The starting design is an antibody Fv modelled against a bacterial transcriptional regulator family protein from Rhodococcus, with loops from both its chains lying across a helical face. All structures and binding effects here are computed, and none has been measured.

Target: MSLYRDSADRVVAPLLRELHLVTGHVVHLGILDGKDVLYLEKVGGAAAPHLRTRVGTRIPARSSTIGKALLTAAPRPGVSFGTCVTGFGCIGARVGSLGGAEVGLSVSGPMDRLKFDQRHAAPVRMAAAAIAHYFDLTGAAGPRT

Starting design: VH: QVQLQESGPGLVKPSETLSLTCTVSGFSIERDFWHWVRQAPGKGLEWLGVIFNPERIFYNTPFTSRLTISVDTSKNQFSLKLSSVTAADTAVYYCARDDEVGFDHWGQGTLVTVSS VL: EIVLTQSPDFQSVTPKEKVTITCRASQSVGINLHWYQQKPDQSPKLLIKHTNFLQSGIPSRFSGSGSGTDFTLTINSLEAEDAATYYCQQGFLLTSTFGQGTKLEIK

Folding the sequences together gives this model.
């Protein structure tokens, strides 16, 4: 976790910020830790103040969009759709492994602005790929599962 | 296979509007990011802007007042309009797809000459 | 605005030799640096994305390295078909910037 913090704040956080700017939605990065998702990053929370997620906290994996993406086989091209809270849609993707643990990414926003289609999924898929590549480039990725 | 093709008038008069269309085949434009890039004769590449969806269009700063990018999903096309053109806008114009970061598919390019 | 500066602007090279081209960003771009090849009268062709990820169909003699502000494209054992102009590009989802280009010619 501390190795993640030292490098990811300089590289991963800017990618998540751009994802937020492009989509206008709240961005989460999380890691699967046992039966929970541990939130590693949150960007754009001001766009949805009712989302009470916080970096460093845990949520049951089966109750989160990131957790659902990580616990279910993602279809090609590797994104999942879901409703995370009333009136909010979520698009999630598996990123890859960090130190042997699975990492997931999501955007969350009002369903009148976040549609479950390929266009709205594209930036999430692209961000997941870029972060996965960063993990591979730095050797932070664990063995593939 | 994905193919992109630019179309539109090759000659435009100064002060008028340059209008181009990129037709995409073999892939839905609803999936990815679609860019316009130009290259003046003998010069380098210049990014103009990107459309993600009708409400998410981003322009290179020098062009924000003159450039409009739009999409027509029913025709699988996206378009460029550049108003108030001058001779400095003479260039080859390319459309391009951005799938997993990086412009992996490009049109052939179309030369547009701005001349009286 | 992020400015990308390539070096050299032009290089005349001998086949079979190693060629390096550099790209320097005015501020950190993380790993979001990509390389393109453009031959005369052709569209640009993506070679490398995300610093060092070789695009499908590109010969393994091409490689990339770097991070942050300093990036390198390497051609190990240059071939005649590699004569072209090479561009670096930074960007992720939004704004994008190209370097000024490096023209390679064969001696």
């Amino acid at each position: 976790m501390s190795l993640y913090r030292d490098s990811a704040d300089r590289v991963v956080a800017p990618l998540l910020r751009e994802l937020h700017l492009v989509t206008g939605h709240v961005v989460h990065l999380g890691i699967l830790d046992g039966k929970d998702v541990l939130y590693l990053e949150k960007v754009g929370g001001a766009a949805a103040p009712h989302l009470r997620t916080r970096v460093g906290t845990r949520i049951p994996a089966r109750s989160s969009t990131i957790g659902k993406a990580l616990l279910t086989a993602a279809p090609r091209p590797g994104v999942s759709f879901g409703t995370c809270v009333t009136g909010f849609g979520c698009i999630g993707a598996r990123v890859g492994s960090l130190g042997g643990a699975e990492v997931g990414l999501s955007v969350s926003g009002p369903m009148d602005r976040l549609k479950f289609d390929q266009r709205h999924a594209a930036p999430v898929r692209m961000a997941a790929a870029a972060i996965a590549h960063y993990f591979d480039l730095t050797g932070a990725a664990g063995p593939r599962t | 296979q994905v193919q992109l093709q630019e179309s539109g008038p090759g000659l435009v008069k100064p002060s008028e509007t340059l209008s181009l269309t990129c037709t995409v085949s073999g892939f839905s434009i609803e999936r990815d990011f679609w860019h316009w890039v130009r290259q003046a004769p003998g010069k380098g590449l210049e990014w103009l802007g990107v459309i993600f969806n009708p409400e998410r269009i981003f322009y290179n700063t020098p062009f924000t007042s003159r450039l409009t990018i739009s999409v027509d999903t029913s025709k699988n096309q996206f378009s460029l309009k550049l108003s108030s053109v001058t001779a400095a806008d003479t260039a080859v114009y390319y459309c391009a797809r951005d799938d997993e970061v990086g412009f992996d598919h490009w049109g052939q390019g179309t030369l547009v000459t701005v001349s009286s | 605005e992020i400015v990308l500066t390539q070096s050299p602007d032009f290089q005349s090279v001998t086949p079979k030799e190693k060629v390096t081209i550099t790209c320097r960003a005015s501020q950190s771009v993380g790993i979001n640096l990509h390389w393109y090849q453009q031959k005369p009268d052709q569209s640009p062709k993506l070679l490398i994305k995300h610093t060092n990820f070789l695009q499908s169909g590109i010969p393994s003699r091409f490689s990339g390295s770097g991070s942050g502000t300093d990036f390198t494209l390497t051609i190990n054992s240059l071939e005649a078909e590699d004569a072209a102009t090479y561009y670096c590009q930074q960007g992720f989802l939004l704004t994008s910037t190209f370097g000024q280009g490096t023209k390679l010619e064969i001696k």

Numbering is sequential along each chain, and residues without a heavy-chain or light-chain label belong to the target. Heavy-chain Phe33 and light-chain Phe92 and Leu93 cover a largely nonpolar patch that includes target Leu15, Val22 and Met126. To one side, the heavy chain approaches target Arg119 and Arg125; to the other, the light chain reaches target His133 and Leu137. Each step is compared with the reference, the best design so far.

Step 1. What follows from heavy-chain R56K with light-chain N52Q and L93F? The arginine hydrogen-bonds to the backbone of Val22 and Thr23, the asparagine bonds to His133, and the leucine touches Val22 and Met126 while its backbone bonds to Glu18.

Prediction: The variant ranks worse and cannot be placed reliably. Lost arginine bonds or crowding by phenylalanine could be responsible. The start remains the reference.

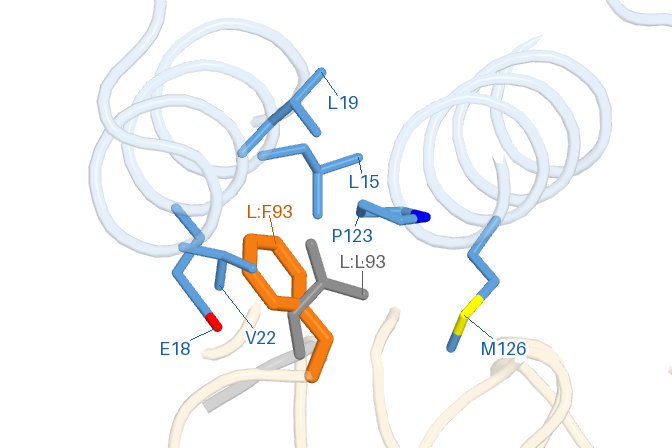
Light-chain L93F is overlaid on the reference pose near Glu18, Val22 and Met126, with the old side chain gray, the new one orange and target residues blue. These views use one predicted model apiece and draw its polar contacts as dashes; the text follows the consensus of the predictions, so the two can differ.

Step 2. How do heavy-chain F33Y and F58Y fare with light-chain L93Q? The first phenylalanine rests on Val22, Pro123 and Met126, the second grazes Leu21 and Val22, and the leucine meets Val22 and Met126.

Prediction: They come out far behind, with no dependable pose. All three add polar groups, which may suit this nonpolar surface poorly.

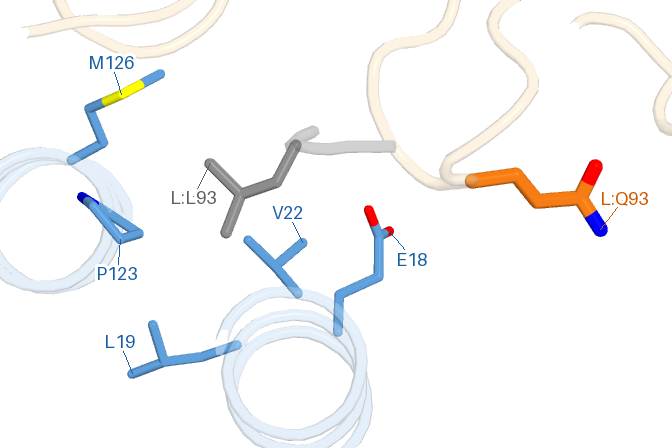
Light-chain L93Q is overlaid on the reference pose beside Val22 and Met126.

Step 3. What if light-chain L93Q, at that same patch, accompanies heavy-chain R31N and D99E? The arginine touches Gln118 near Arg125, and the aspartate brushes Arg125 and Met126.

Prediction: Binding is much less likely, by the model, and the pose is uncertain. Suspicion falls on the recurring glutamine, although neither step isolates it.

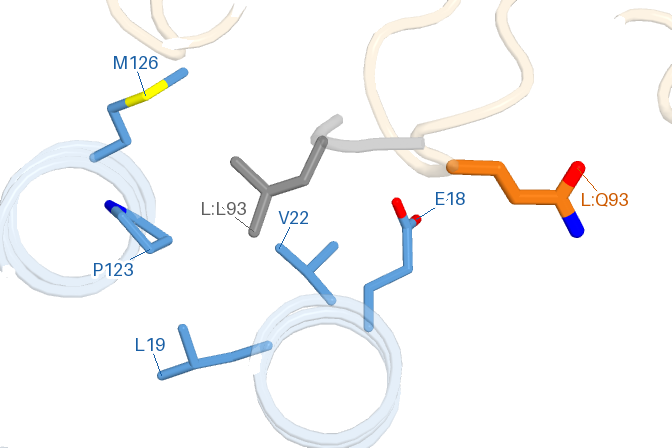
Light-chain L93Q appears on the reference pose with Glu18, Leu19 and Pro123.

Step 4. What comes of heavy-chain E30D and D32R with light-chain L94S? The glutamate shares a backbone hydrogen bond with Arg119, and the aspartate skims Arg125. The leucine touches Glu18, Leu21 and Val22, its backbone bonding to Glu18.

Prediction: This combination ranks better and becomes the reference. Serine keeps the backbone bond and adds another hydrogen bond to Glu18, a plausible but unseparated contribution. The gain comes although bonds to Arg119 and His133 disappear and the new arginine sits near the like-charged Arg125.

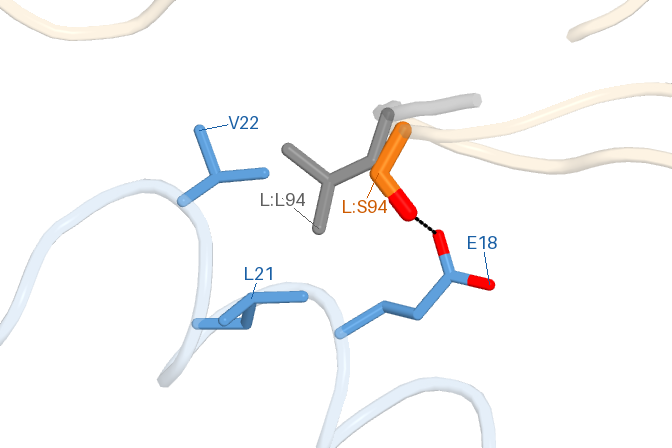
Light-chain L94S is shown with Glu18, Leu21 and Val22.

Step 5. Where does heavy-chain F58E rank with light-chain K49H and F53M? The heavy-chain ring now lies against Leu21 and Val22, the framework lysine just reaches His133, and the light-chain ring covers His133, Asp136 and Leu137.

Prediction: It ranks far lower, without a trustworthy pose. Placing a charge beside Leu21 and Val22 is one possible cost.

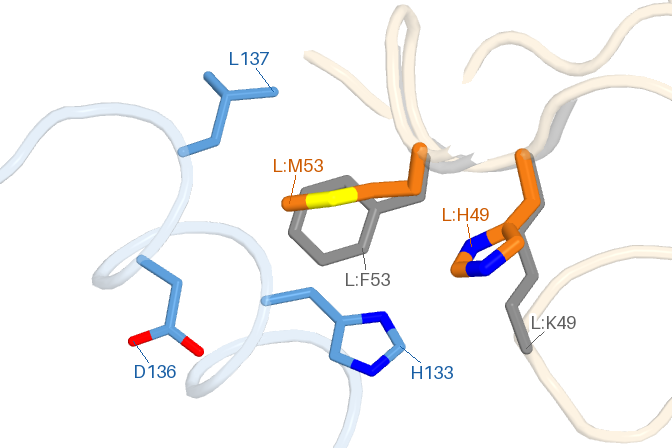
Light-chain F53M and K49H are overlaid on the reference pose near His133, Asp136 and Leu137.

Step 6. What happens with light-chain I31V, H50N and F92G? The isoleucine contacts Val11 and Tyr134, the histidine Ala130 and His133, and the phenylalanine Leu15, Glu18, Ala127 and Ala130.

Prediction: The set is strongly deleterious in the model, and its contacts are uncertain. Every side chain shrinks, so lost packing is a likely cause.

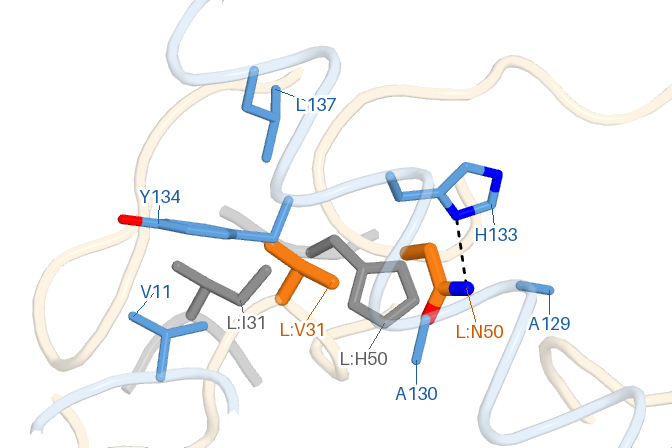
Light-chain I31V and H50N are shown with Val11, Ala130, His133 and Tyr134.

Step 7. What does light-chain F53V do alone? The existing ring spans His133, Asp136 and Leu137.

Prediction: The substitution is about neutral, so the reference stays. Valine touches only His133, while light-chain Ile31, His50 and Asn52 regain contacts with that residue, perhaps offsetting the lost packing.

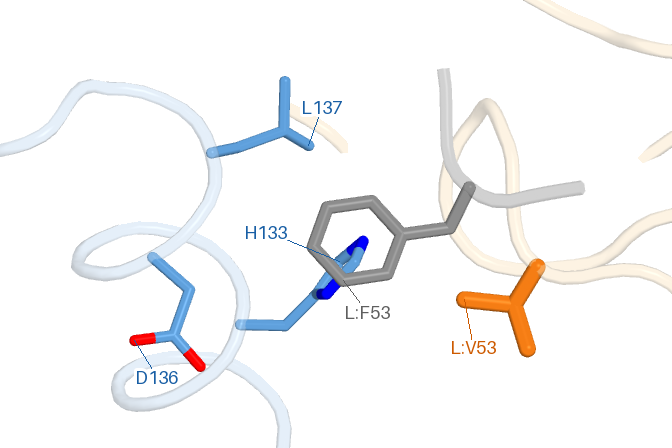
Light-chain F53V is shown beside His133, Asp136 and Leu137.

Step 8. How about heavy-chain F33W and D98E with light-chain F92L? The heavy-chain ring sits on Val22, Pro123 and Met126, the aspartate grazes Met126, and the light-chain ring lies among Leu15, Glu18, Ala127 and Ala130.

Prediction: The variant falls far behind and has no reliable placement. Tryptophan may be too bulky for its site, or leucine too small for the other.

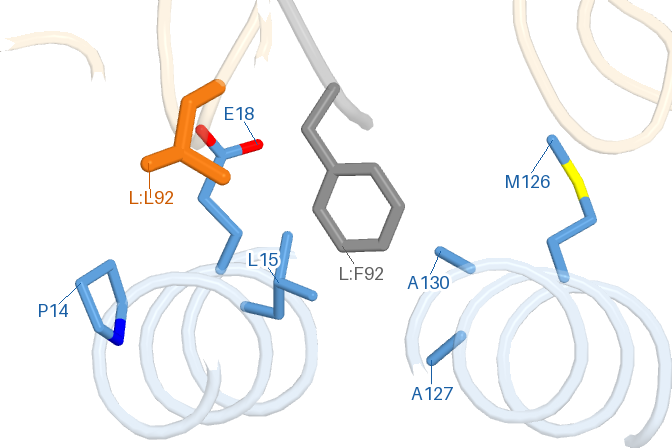
Light-chain F92L is overlaid on the reference pose near Leu15, Ala127 and Ala130.

Step 9. What is the effect of light-chain F92K by itself, replacing the ring that meets Leu15, Glu18, Ala127 and Ala130?

Prediction: By the model, this variant is far less likely to bind. No clear pose emerges, but a charged side chain probably fits badly among leucine and alanines, even with Glu18 nearby.

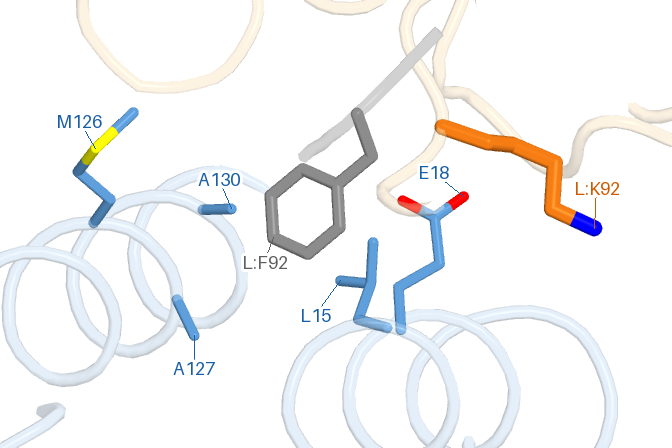
Light-chain F92K appears on the reference pose with Leu15, Glu18, Ala127 and Ala130.

Step 10. How do light-chain K49H, F53R and F92M compare? The lysine brushes His133, the first ring covers His133, Asp136 and Leu137, and the second occupies the site between Leu15 and Ala127.

Prediction: Together they rank lower. Methionine keeps the ring's partners, histidine still brushes His133, and arginine gains a hydrogen bond to His133 and a salt bridge to Asp136. These contacts do not explain the decline.

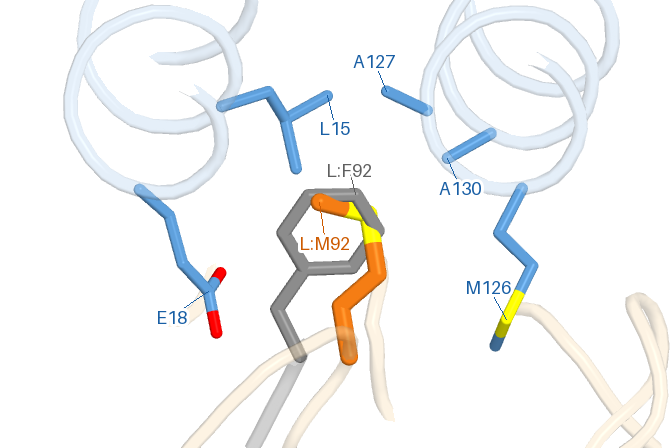
Light-chain F92M is shown among Leu15, Glu18, Ala127 and Ala130.

Step 11. What does light-chain N52A change? In the reference, this asparagine lies against Leu137 without its original bond to His133.

Prediction: The variant comes out far ahead and is the new reference. Alanine scarcely reaches Leu137, light-chain Ile31 trades Val11 for His133, and heavy-chain Glu100 leaves Ala129. Removing a polar amide from beside a leucine may help, though the contacts hardly account for so large a gain.

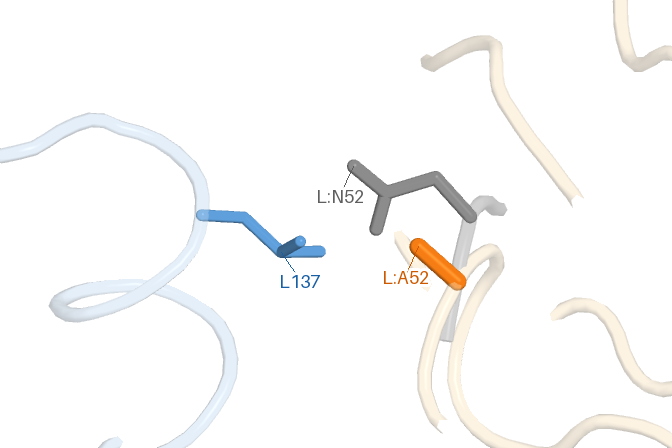
Light-chain N52A is shown next to Leu137.

Step 12. What results from heavy-chain R32E with light-chain I31M and L93F? The arginine is near Arg125, the isoleucine touches His133, Tyr134 and Leu137, and the leucine nestles among Glu18, Leu19, Val22 and Met126.

Prediction: The design ranks far worse, with its pose unresolved. Any relief of charge repulsion seems outweighed, possibly by crowding from the phenylalanine also present in step 1.

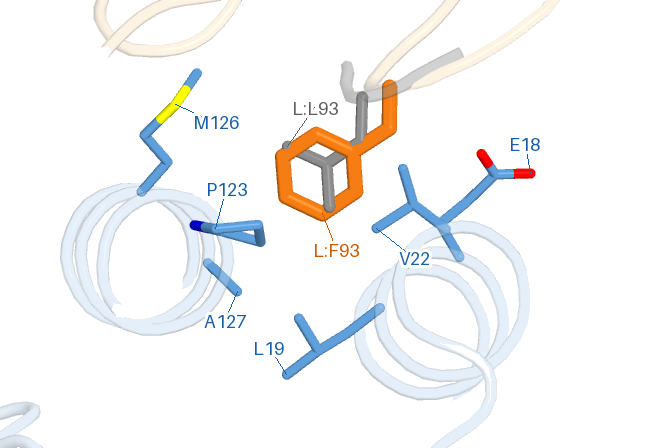
Light-chain L93F is shown with Glu18, Leu19, Val22 and Met126.

Step 13. How does heavy-chain F52T pair with light-chain L93I? The ring contacts Val22, Arg119 and Pro123, and the leucine contacts Glu18, Leu19, Val22 and Met126.

Prediction: The pair ranks about level and is not carried forward. Threonine retains only Val22, but heavy-chain Pro54 and Arg56 pick up contacts with His120 and Leu21, respectively. Isoleucine preserves all of leucine's contacts, probably because it is similar in size and equally nonpolar.

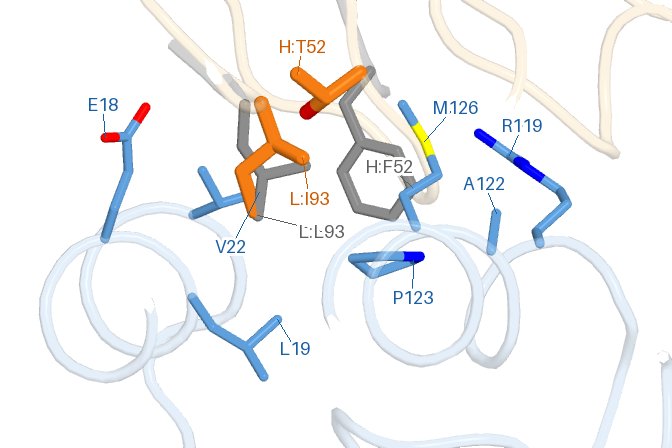
Light-chain L93I and heavy-chain F52T are shown with Glu18, Val22, Arg119 and Met126.

Step 14. Where do heavy-chain F33I and light-chain T51I place the design? The phenylalanine covers Val22, Pro123 and Met126, while the threonine only skims Leu137.

Prediction: The pair is beneficial in the model and joins the reference. Heavy-chain Ile33 keeps just Met126, which heavy-chain Phe52 now also reaches, and light-chain Ile51 settles against Leu137. Improved nonpolar packing is plausible, but neither substitution can be credited alone.

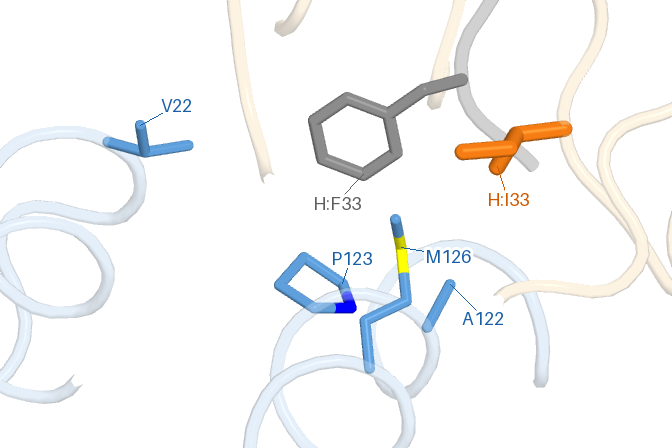
Heavy-chain F33I is shown near Val22, Pro123 and Met126.

The best design overall carries heavy-chain E30D, D32R and F33I with light-chain T51I, N52A and L94S. It ranks far better than the start, and its interface is predicted with confidence.

Final design: VH: QVQLQESGPGLVKPSETLSLTCTVSGFSIDRRIWHWVRQAPGKGLEWLGVIFNPERIFYNTPFTSRLTISVDTSKNQFSLKLSSVTAADTAVYYCARDDEVGFDHWGQGTLVTVSS VL: EIVLTQSPDFQSVTPKEKVTITCRASQSVGINLHWYQQKPDQSPKLLIKHIAFLQSGIPSRFSGSGSGTDFTLTINSLEAEDAATYYCQQGFLSTSTFGQGTKLEIK

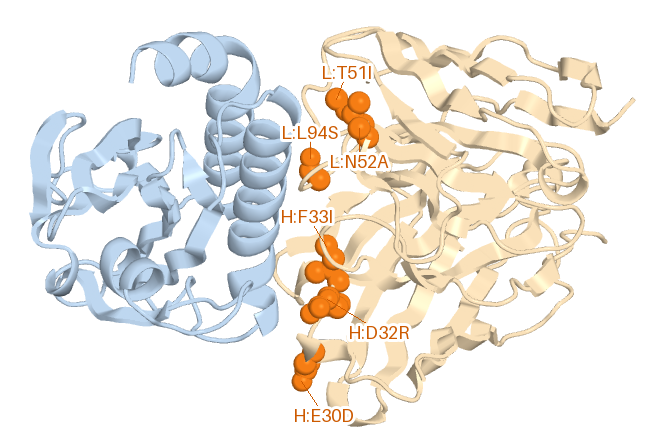
The whole final complex is shown with the target pale blue, the binder pale orange and side chains that differ from the start as orange spheres.

Against this target, the predictions favor a nonpolar core: an aromatic light-chain Phe92 against Leu15 and Ala127, leucine or isoleucine at light-chain 93 against Leu19 and Val22, and heavy-chain Ile33 and Phe52 over Met126. Beside Leu137, they favor a small alanine at light-chain 52 and, less certainly, isoleucine at light-chain 51, while light-chain 53 tolerates valine. Polar contacts border the modelled core, linking light-chain Ser94 to Glu18, light-chain His50 to His133, heavy-chain Arg56 to the Val22 backbone and heavy-chain Glu100 to Arg125.

The clearest thing to avoid is lysine at light-chain 92. On the weaker evidence of combined substitutions, the predictions also disfavor other replacements that remove that ring, glutamine or phenylalanine at light-chain 93, larger aromatics at heavy-chain 33 and a negative charge at heavy-chain 58.